A phenylalanine on a strand of the target, a transketolase N-terminal domain-containing protein, lies where the two halves of this binding site meet. A 63-residue minibinder pairs its own first strand with that strand and lays its first helix across the ring and the neighboring hydrophobic surface.

Target sequence: MGIGLSFACGVALAGKLDKKDYRVFCSISDAECQEGQTWEAALTARHYRLDNLIAILDRNNSQIDGPTEEIMGLEPLVEKWRAFGWYTIEVDGHDYAQIIRAFEEVLGREGSPKMIICHNVIGKGISFMEGDYRWHHGAPTEEQFKQAMEELEGEIVELS

Starting binder: DFIKIIELLIEAVDKADADNPNRVDLILAGLSPEEAEELKEKYKDKYDIKEKGNVLYFRKKEN

A model of the two together, with the target as the first chain:
Amino acid sequence: MGIGLSFACGVALAGKLDKKDYRVFCSISDAECQEGQTWEAALTARHYRLDNLIAILDRNNSQIDGPTEEIMGLEPLVEKWRAFGWYTIEVDGHDYAQIIRAFEEVLGREGSPKMIICHNVIGKGISFMEGDYRWHHGAPTEEQFKQAMEELEGEIVELS
Amino acid sequence: DFIKIIELLIEAVDKADADNPNRVDLILAGLSPEEAEELKEKYKDKYDIKEKGNVLYFRKKEN
Repeated sequence: MGIGLSFACGVALAGKLDKKDYRVFCSISDAECQEGQTWEAALTARHYRLDNLIAILDRNNSQIDGPTEEIMGLEPLVEKWRAFGWYTIEVDGHDYAQIIRAFEEVLGREGSPKMIICHNVIGKGISFMEGDYRWHHGAPTEEQFKQAMEELEGEIVELS
Repeated sequence: DFIKIIELLIEAVDKADADNPNRVDLILAGLSPEEAEELKEKYKDKYDIKEKGNVLYFRKKEN
């Protein structure tokens, strides 16, 4: 049951109301993004500008019966979170430098809740970060395929 | 490994709060029971840790 973000939202709100300086970190899954309760919590957190709330989403592109993009209900995930007013960053879950930089960035930001979308499966979660949130209309072009292969190759080098 | 990600988070929070030693540092939600137990054991010497329903409340120990 996907109640984790709702709970974290309540704790973060209590911190603001009680004028306490703690931060709330909440882990959520791809499956929870299919639940309406998650999006209700997202609206609430934005409304109260809960900048003491940081969520990390474990994104697995291997959905039942195919890639998440084929389902259409979850894409574009980054744009959805940004439209809900969350400061949203994507990282490769196997690249500790990206994860550290993301945490440093979100910890310093005020005025909104923060979402870190963590791609945890090499090859299935190849990110078209930096200027590529436009895969609403179909399969990757040859250029995008080339870039995905270059990103995967670079990740292998950094991991070794 | 999600535990490693949490370790990096705790380190980032500790660094961000270096000039505020009295701050309640971090509340961690969404943990599995196994993750919560591992983190409590790993950080018990550096943090006062309270747990309720697999949510961990970390407060940095004062010297």

Every structure here, and every gain, loss or tie, is computed rather than measured.

The central ring is the target's Phe25. The binder's helix also reaches the target's Tyr96, Ile99, Ile100 and Phe103, while the target's Asp21 and Arg23 offer charges at one end of the strand. Each round edits the template, meaning the best binder so far.

## Round 1: L9I, V13I, D17T

Binder Leu9 rests on the target's Phe25 and Phe103, Val13 meets target Leu107, and Asp17 forms a salt bridge with target Arg23. The variant carrying L9I, V13I and D17T shows a large loss in predicted affinity. No reliable pose emerges. Threonine removes a charge, and β-branched residues fit helices poorly, but the causes cannot be separated.

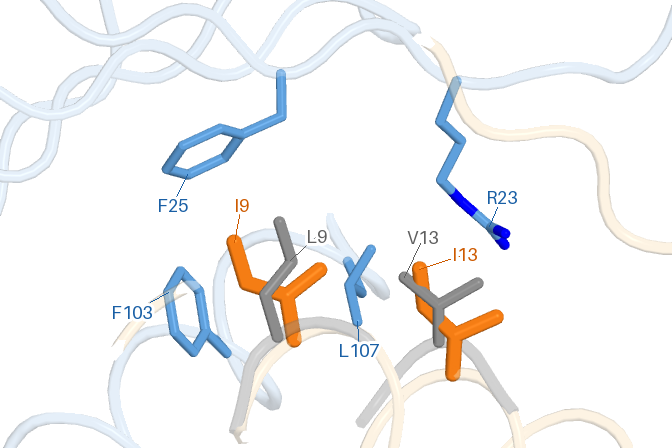
L9I and V13I on the template's pose near target Phe25, Phe103 and Leu107, with old side chains gray, new ones orange and target residues blue. Each close-up shows one of several predicted models, with close polar atoms joined by dashes; a bond that most other predictions lack is treated as absent in the text.

## Round 2: D17Q

D17Q changes only the aspartate paired with target Arg23. With it, the binder is predicted to bind less tightly. Gln17 finds no lasting partner, and the pose shifts. Glutamine can hydrogen-bond but is neutral, so the lost charge attraction is the likely cost.

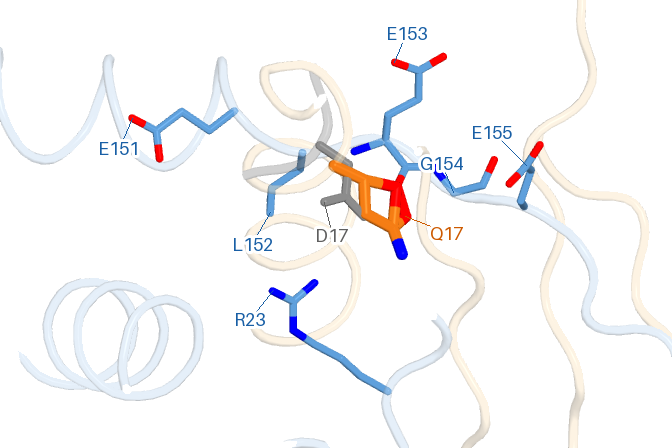
D17Q near target Arg23, with the old binder laid onto the new pose.

## Round 3: V13A, N22R, A29I

Binder Val13 touches target Leu107, and Asn22 has no steady partner. Ala29 lies against target Cys26 and makes backbone hydrogen bonds to target Phe25 and Ser27. Together, V13A, N22R and A29I probably bind more tightly than the template, by prediction, and become the new template.

Arg22 forms a salt bridge with target Asp21, and binder Asp25 gains a backbone bond to the same residue. Ile29 keeps the strand pairing and also reaches the target's Phe7 and Ala8. Ala13 only grazes target Leu107, and binder Lys15 loses its bridge to target Glu104. The new charge pair and added hydrophobic burial plausibly outweigh the losses, though no single edit can take the credit.

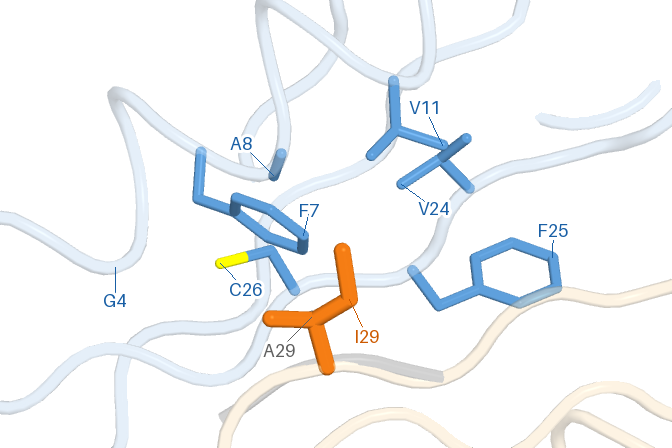
A29I among target Phe7, Ala8, Val11 and Cys26.

## Round 4: L8D, L9W, I27F

Binder Leu8 covers the target's Tyr96, Ile99, Ile100 and Phe103, Leu9 meets target Phe25 and Phe103, and Ile27 fits against target Val11, Tyr22 and Val24. Combining L8D, L9W and I27F greatly weakens predicted binding, and the complex cannot be modelled confidently. A buried charge and two bulky rings are all plausible causes.

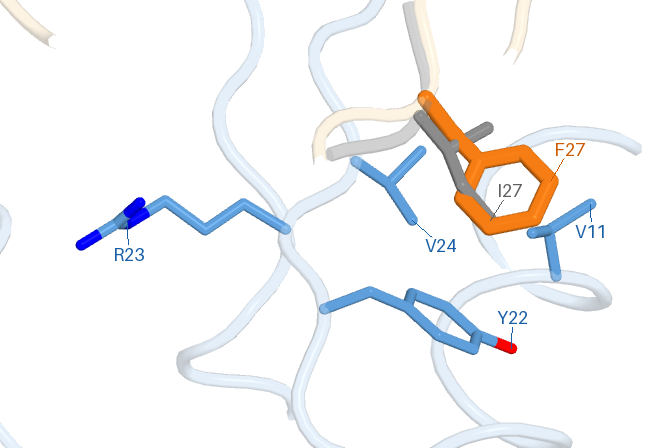
I27F beside target Val11, Tyr22 and Val24.

## Round 5: L9M, L28M, I29L

Binder Leu9 and Leu28 both touch target Phe25, while Ile29 meets target Phe7, Ala8 and Cys26. When L9M, L28M and I29L are applied, binding is expected to weaken sharply. No dependable pose is found. All three residues remain hydrophobic, which suggests that shape matters as well.

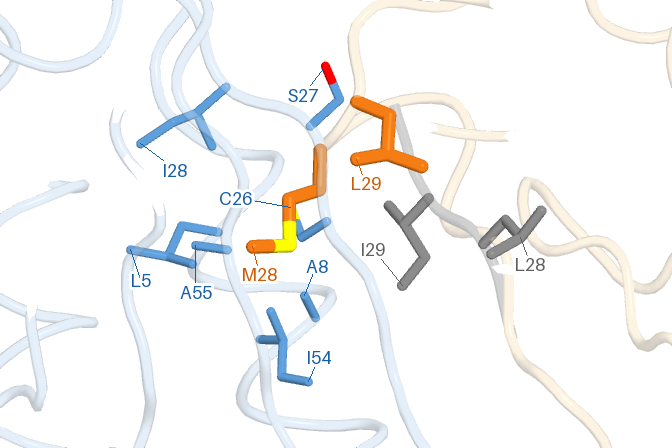
I29L and L28M on the template's pose, near target Ala8, Cys26 and Ser27.

## Round 6: L9V, D17N, R23H

Binder Leu9 lies on the two target phenylalanines, Asp17 pairs with target Arg23, and the binder's own Arg23 brushes target Asp21. For L9V, D17N and R23H, the result is a large drop in predicted affinity. In the shifted pose Val9 still touches both rings and His23 still brushes target Asp21, but the salt bridges from binder positions 17 and 22 are gone. Their loss probably contributes.

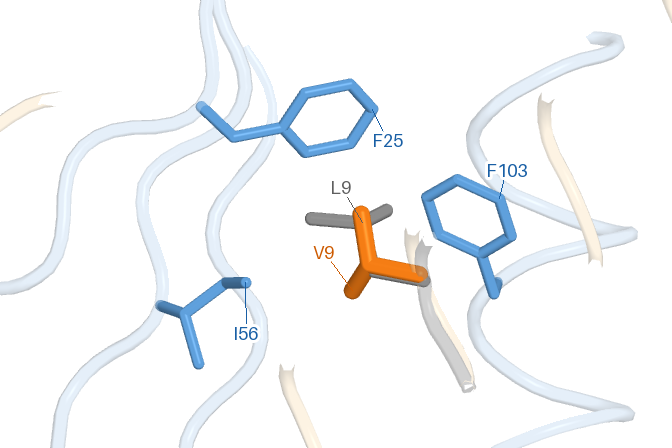
L9V near target Phe25, Ile56 and Phe103, with the old binder laid onto the new pose.

## Round 7: D17S

D17S shortens and neutralizes the partner of target Arg23. With this edit, the modelled binder appears to hold far less tightly. Ser17 makes no steady contact, binder Arg22 loses target Asp21, and binder Val24 leaves target Asp21 and Tyr22. The aspartate seems to help anchor the neighboring loop.

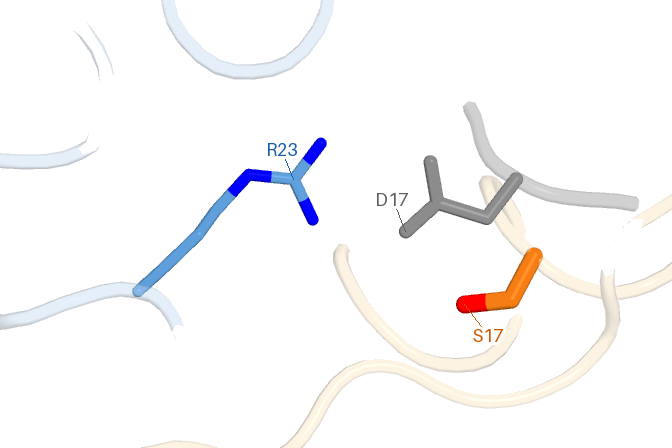
D17S beside target Arg23.

## Round 8: I27N

Binder Ile27 nestles against target Val11, Tyr22 and Val24, with backbone bonds to target Arg23 and Phe25. I27N is probably far looser than the template, according to the prediction. Asn27 keeps both backbone bonds but no longer reaches target Val11. Strand pairing alone seems insufficient here, since a polar amide is a poor match for a hydrophobic recess.

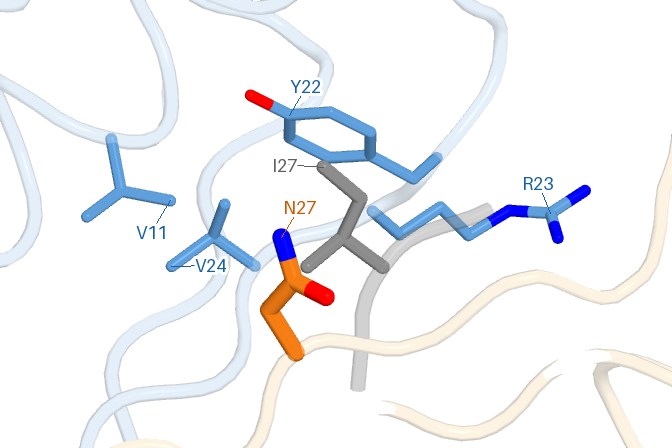
I27N among target Val11, Tyr22 and Val24.

## Round 9: F2N

Binder Phe2 leans on target Ser27, Ile56 and Asp58. F2N leaves predicted binding essentially unchanged, and the template keeps its phenylalanine. Of those partners Asn2 retains only Asp58, while binder Ile5 picks up target Cys118. The ring apparently adds little at this partly polar spot.

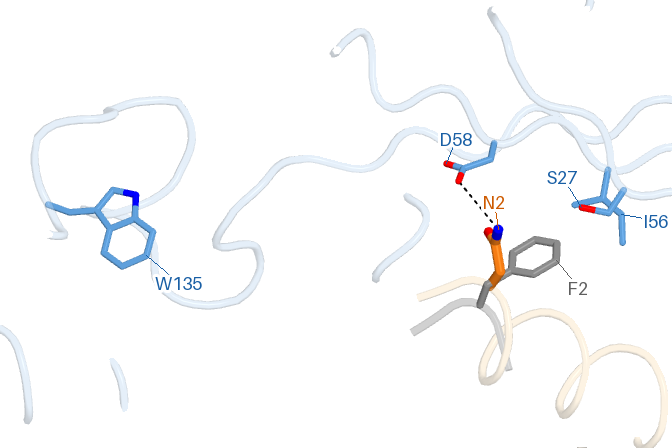
F2N near target Ser27, Ile56 and Asp58.

## Round 10: E35V

Binder Glu35, on the second helix, has no steady target contact. When E35V is applied, computed binding should stay about the same, so the edit is not kept. Val35 has no steady partner either, consistent with a position outside the interface. The pose shifts and binder Lys15 regains target Glu104, without evident benefit.

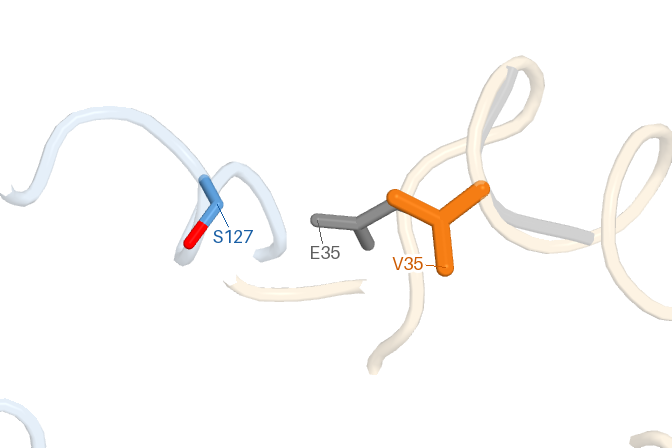
E35V and target Ser127, with the old binder laid onto the new pose.

## Round 11: I5L

Binder Ile5 touches target Ile99 and Phe103. Variant I5L gives a loss in predicted affinity. Leu5 keeps the first contact and loses the second. The isomers differ only in where they branch, so isoleucine's shape probably fills this space better.

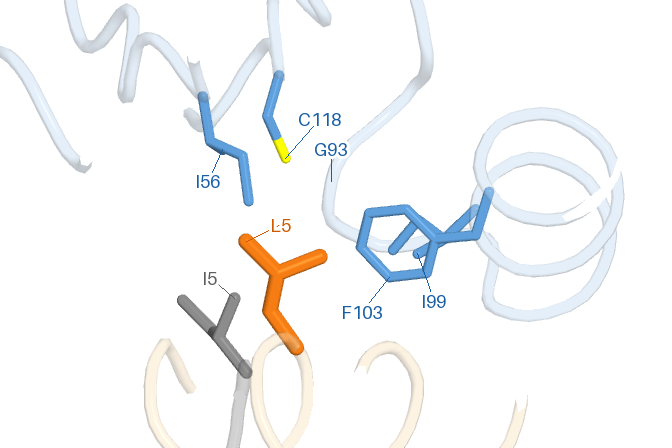
I5L among target Ile56, Ile99, Phe103 and Cys118.

## Round 12: A13I, R22P, V24I

Binder Ala13 grazes target Leu107, Arg22 pairs with target Asp21, and Val24 rests on target Asp21, Tyr22 and Arg23. With A13I, R22P and V24I, the binder is expected to bind less tightly. Ile13 does engage target Leu107, but the pose shifts, Pro22 cannot make the salt bridge, and Ile24 merely skims target Arg23. The loosened loop likely costs more than the helix gains.

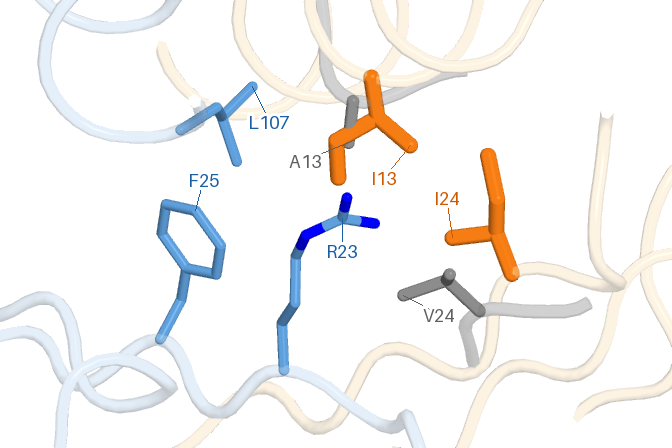
V24I and A13I near target Arg23, Phe25 and Leu107, with the old binder laid onto the new pose.

## Round 13: L9D, D25Y, E35V

Binder Leu9 sits on target Phe25 and Phe103. Asp25 touches target Tyr22 and makes backbone bonds to target Asp21 and Arg23, while Glu35 has no partner. The set L9D, D25Y and E35V is predicted to be far looser than the template, and yields no trustworthy pose. E35V was neutral alone, so suspicion falls on the charge placed against two aromatic rings and on the bulky tyrosine.

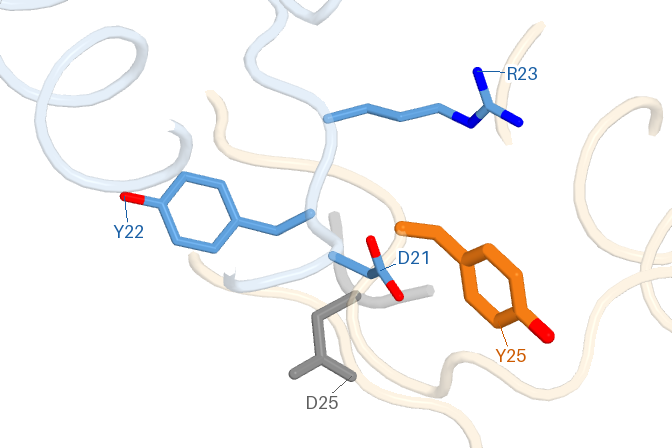
D25Y on the template's pose, beside target Asp21, Tyr22 and Arg23.

## Round 14: L9A

L9A trims the leucine on target Phe25 and Phe103 to a methyl group. The edit strengthens predicted binding and enters the template. Ala9 still touches both rings, and other binder residues gain partners: Ile5 reaches target Cys118, Ala13 target Phe25, and Ile29 target Val11. A small, helix-favoring side chain probably lets the binder settle closer.

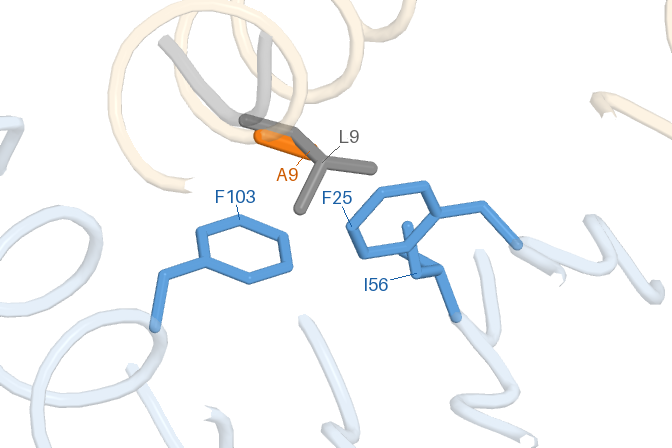
L9A facing target Phe25, Ile56 and Phe103.

## Round 15: L28F

Binder Leu28 lies against target Phe25. When L28F is applied, binding is expected to persist much as before, and leucine stays in the template. Phe28 touches the same ring, while binder Ala13 loses it. Either hydrophobic side chain seems to serve.

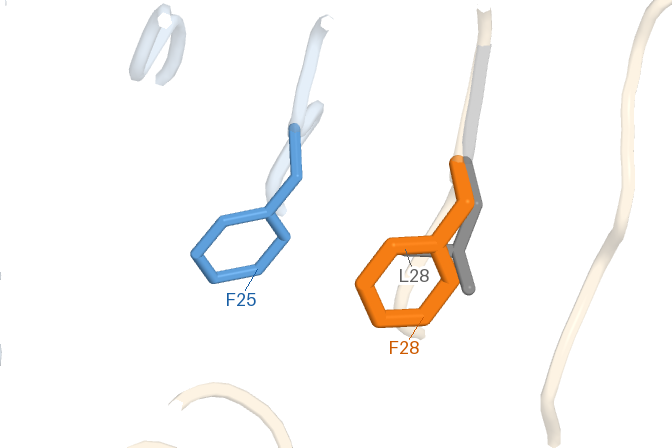
L28F beside target Phe25.

## Round 16: D1L, L8I, V24F

Binder Asp1 has no steady partner, Leu8 covers target Tyr96, Ile99 and Ile100, and Val24 meets target Asp21, Tyr22 and Arg23. The variant with D1L, L8I and V24F suffers a large loss in predicted affinity. Leu1 gains target His94 and Asn120, and Ile8 keeps leucine's partners. Phe24, however, has no steady contact, and binder Asp25 loses its backbone bond to target Asp21. An oversized ring in the loop is the likeliest, though unproven, cause.

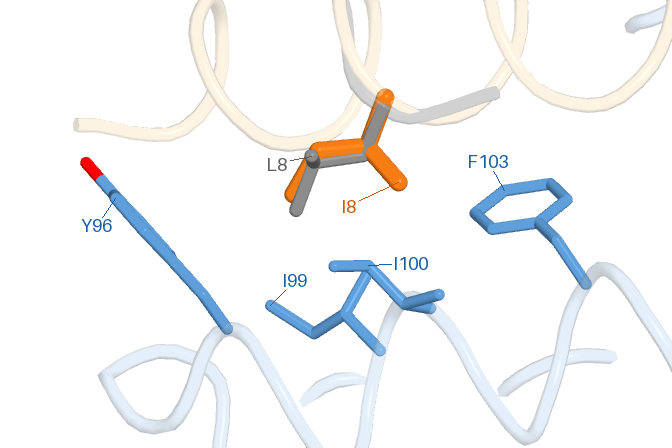
L8I against target Tyr96, Ile99, Ile100 and Phe103.

## Round 17: D17W, D25M, I27L

Binder Asp17 pairs with target Arg23, Asp25 makes backbone bonds to target Asp21 and Arg23, and Ile27 meets target Val11, Tyr22 and Val24. With D17W, D25M and I27L, the modelled binder appears to bind far less tightly. Trp17 lies against the arginine without a salt bridge, Met25 loses the bond to target Asp21, and Leu27 slips away from both target valines. Binder Arg22 also loses its bridge. Any of these changes may contribute.

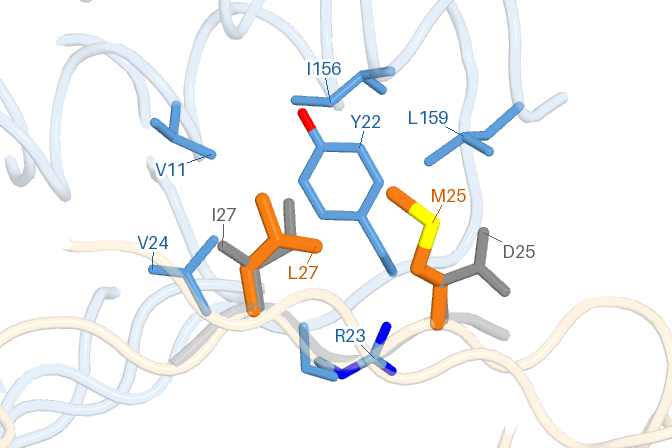
I27L and D25M near target Val11, Tyr22, Arg23 and Val24, with the old binder laid onto the new pose.

## Round 18: D25A

Binder Asp25 bonds to target Asp21 and Arg23 through its backbone. D25A is probably far looser than the template, on computed evidence. Ala25 keeps only the bond to target Arg23, and binder Val24 loses all its partners. The contacts do not show why the side chain matters, but it may help shape the turn into the strand.

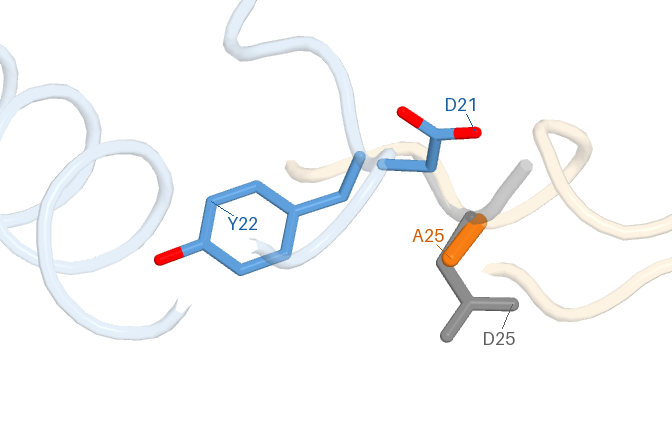
D25A near target Asp21 and Tyr22.

## Round 19: F2Y, I5S, R23L

Binder Phe2 touches target Ser27, Ile56 and Asp58, Ile5 meets target Ile99, Phe103 and Cys118, and binder Arg23 brushes target Asp21. Together, F2Y, I5S and R23L weaken predicted binding. Tyr2 keeps only target Asp58, Leu23 remains marginal, and Ser5 scarcely reaches the surface that isoleucine covered. Given the earlier results at positions 2 and 5, the serine is the main suspect.

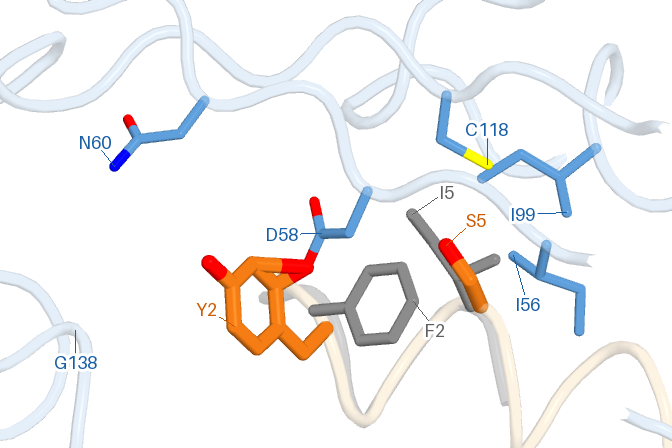
F2Y and I5S near target Ile56, Asp58, Ile99 and Cys118, with the old binder laid onto the new pose.

## What the target wants

The best design is the Round 14 template, carrying L9A, V13A, N22R and A29I. It is predicted to bind far better than the starting binder, with a confidently modelled interface.

Final binder: DFIKIIELAIEAADKADADNPRRVDLILIGLSPEEAEELKEKYKDKYDIKEKGNVLYFRKKEN

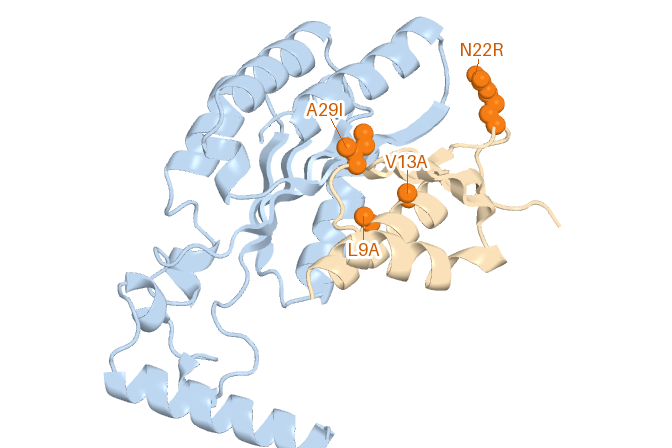
The final complex, with the target pale blue, the binder pale orange and the side chains that differ from the start as orange spheres.

The predictions favor a binder strand that pairs with the target's backbone from Asp21 to Ser27 and carries well-fitting hydrophobic side chains. Ile27 belongs against target Val11, Tyr22 and Val24. Ile29 extends that packing to target Phe7 and Ala8, although it was never tested alone.

On the binder's helix, they favor isoleucine at position 5 and a small alanine at position 9, facing target Phe25 and Phe103. Leu8 covers the target's Tyr96, Ile99 and Ile100, and the best design also has alanine at position 13.

At the charged end, they favor binder Asp17 opposite target Arg23, and binder Asp25 at the start of the strand. Binder Arg22, paired with target Asp21, and a compact Val24 accompany these, with support only from combined edits. Binder positions 2, 28 and 35 tolerate the single changes tried.

The predictions argue against neutralizing binder Asp17, replacing Asp25, or putting a polar group at position 27. Less directly, they discourage charges on the helix's hydrophobic face and bulky side chains at positions 9 and 24.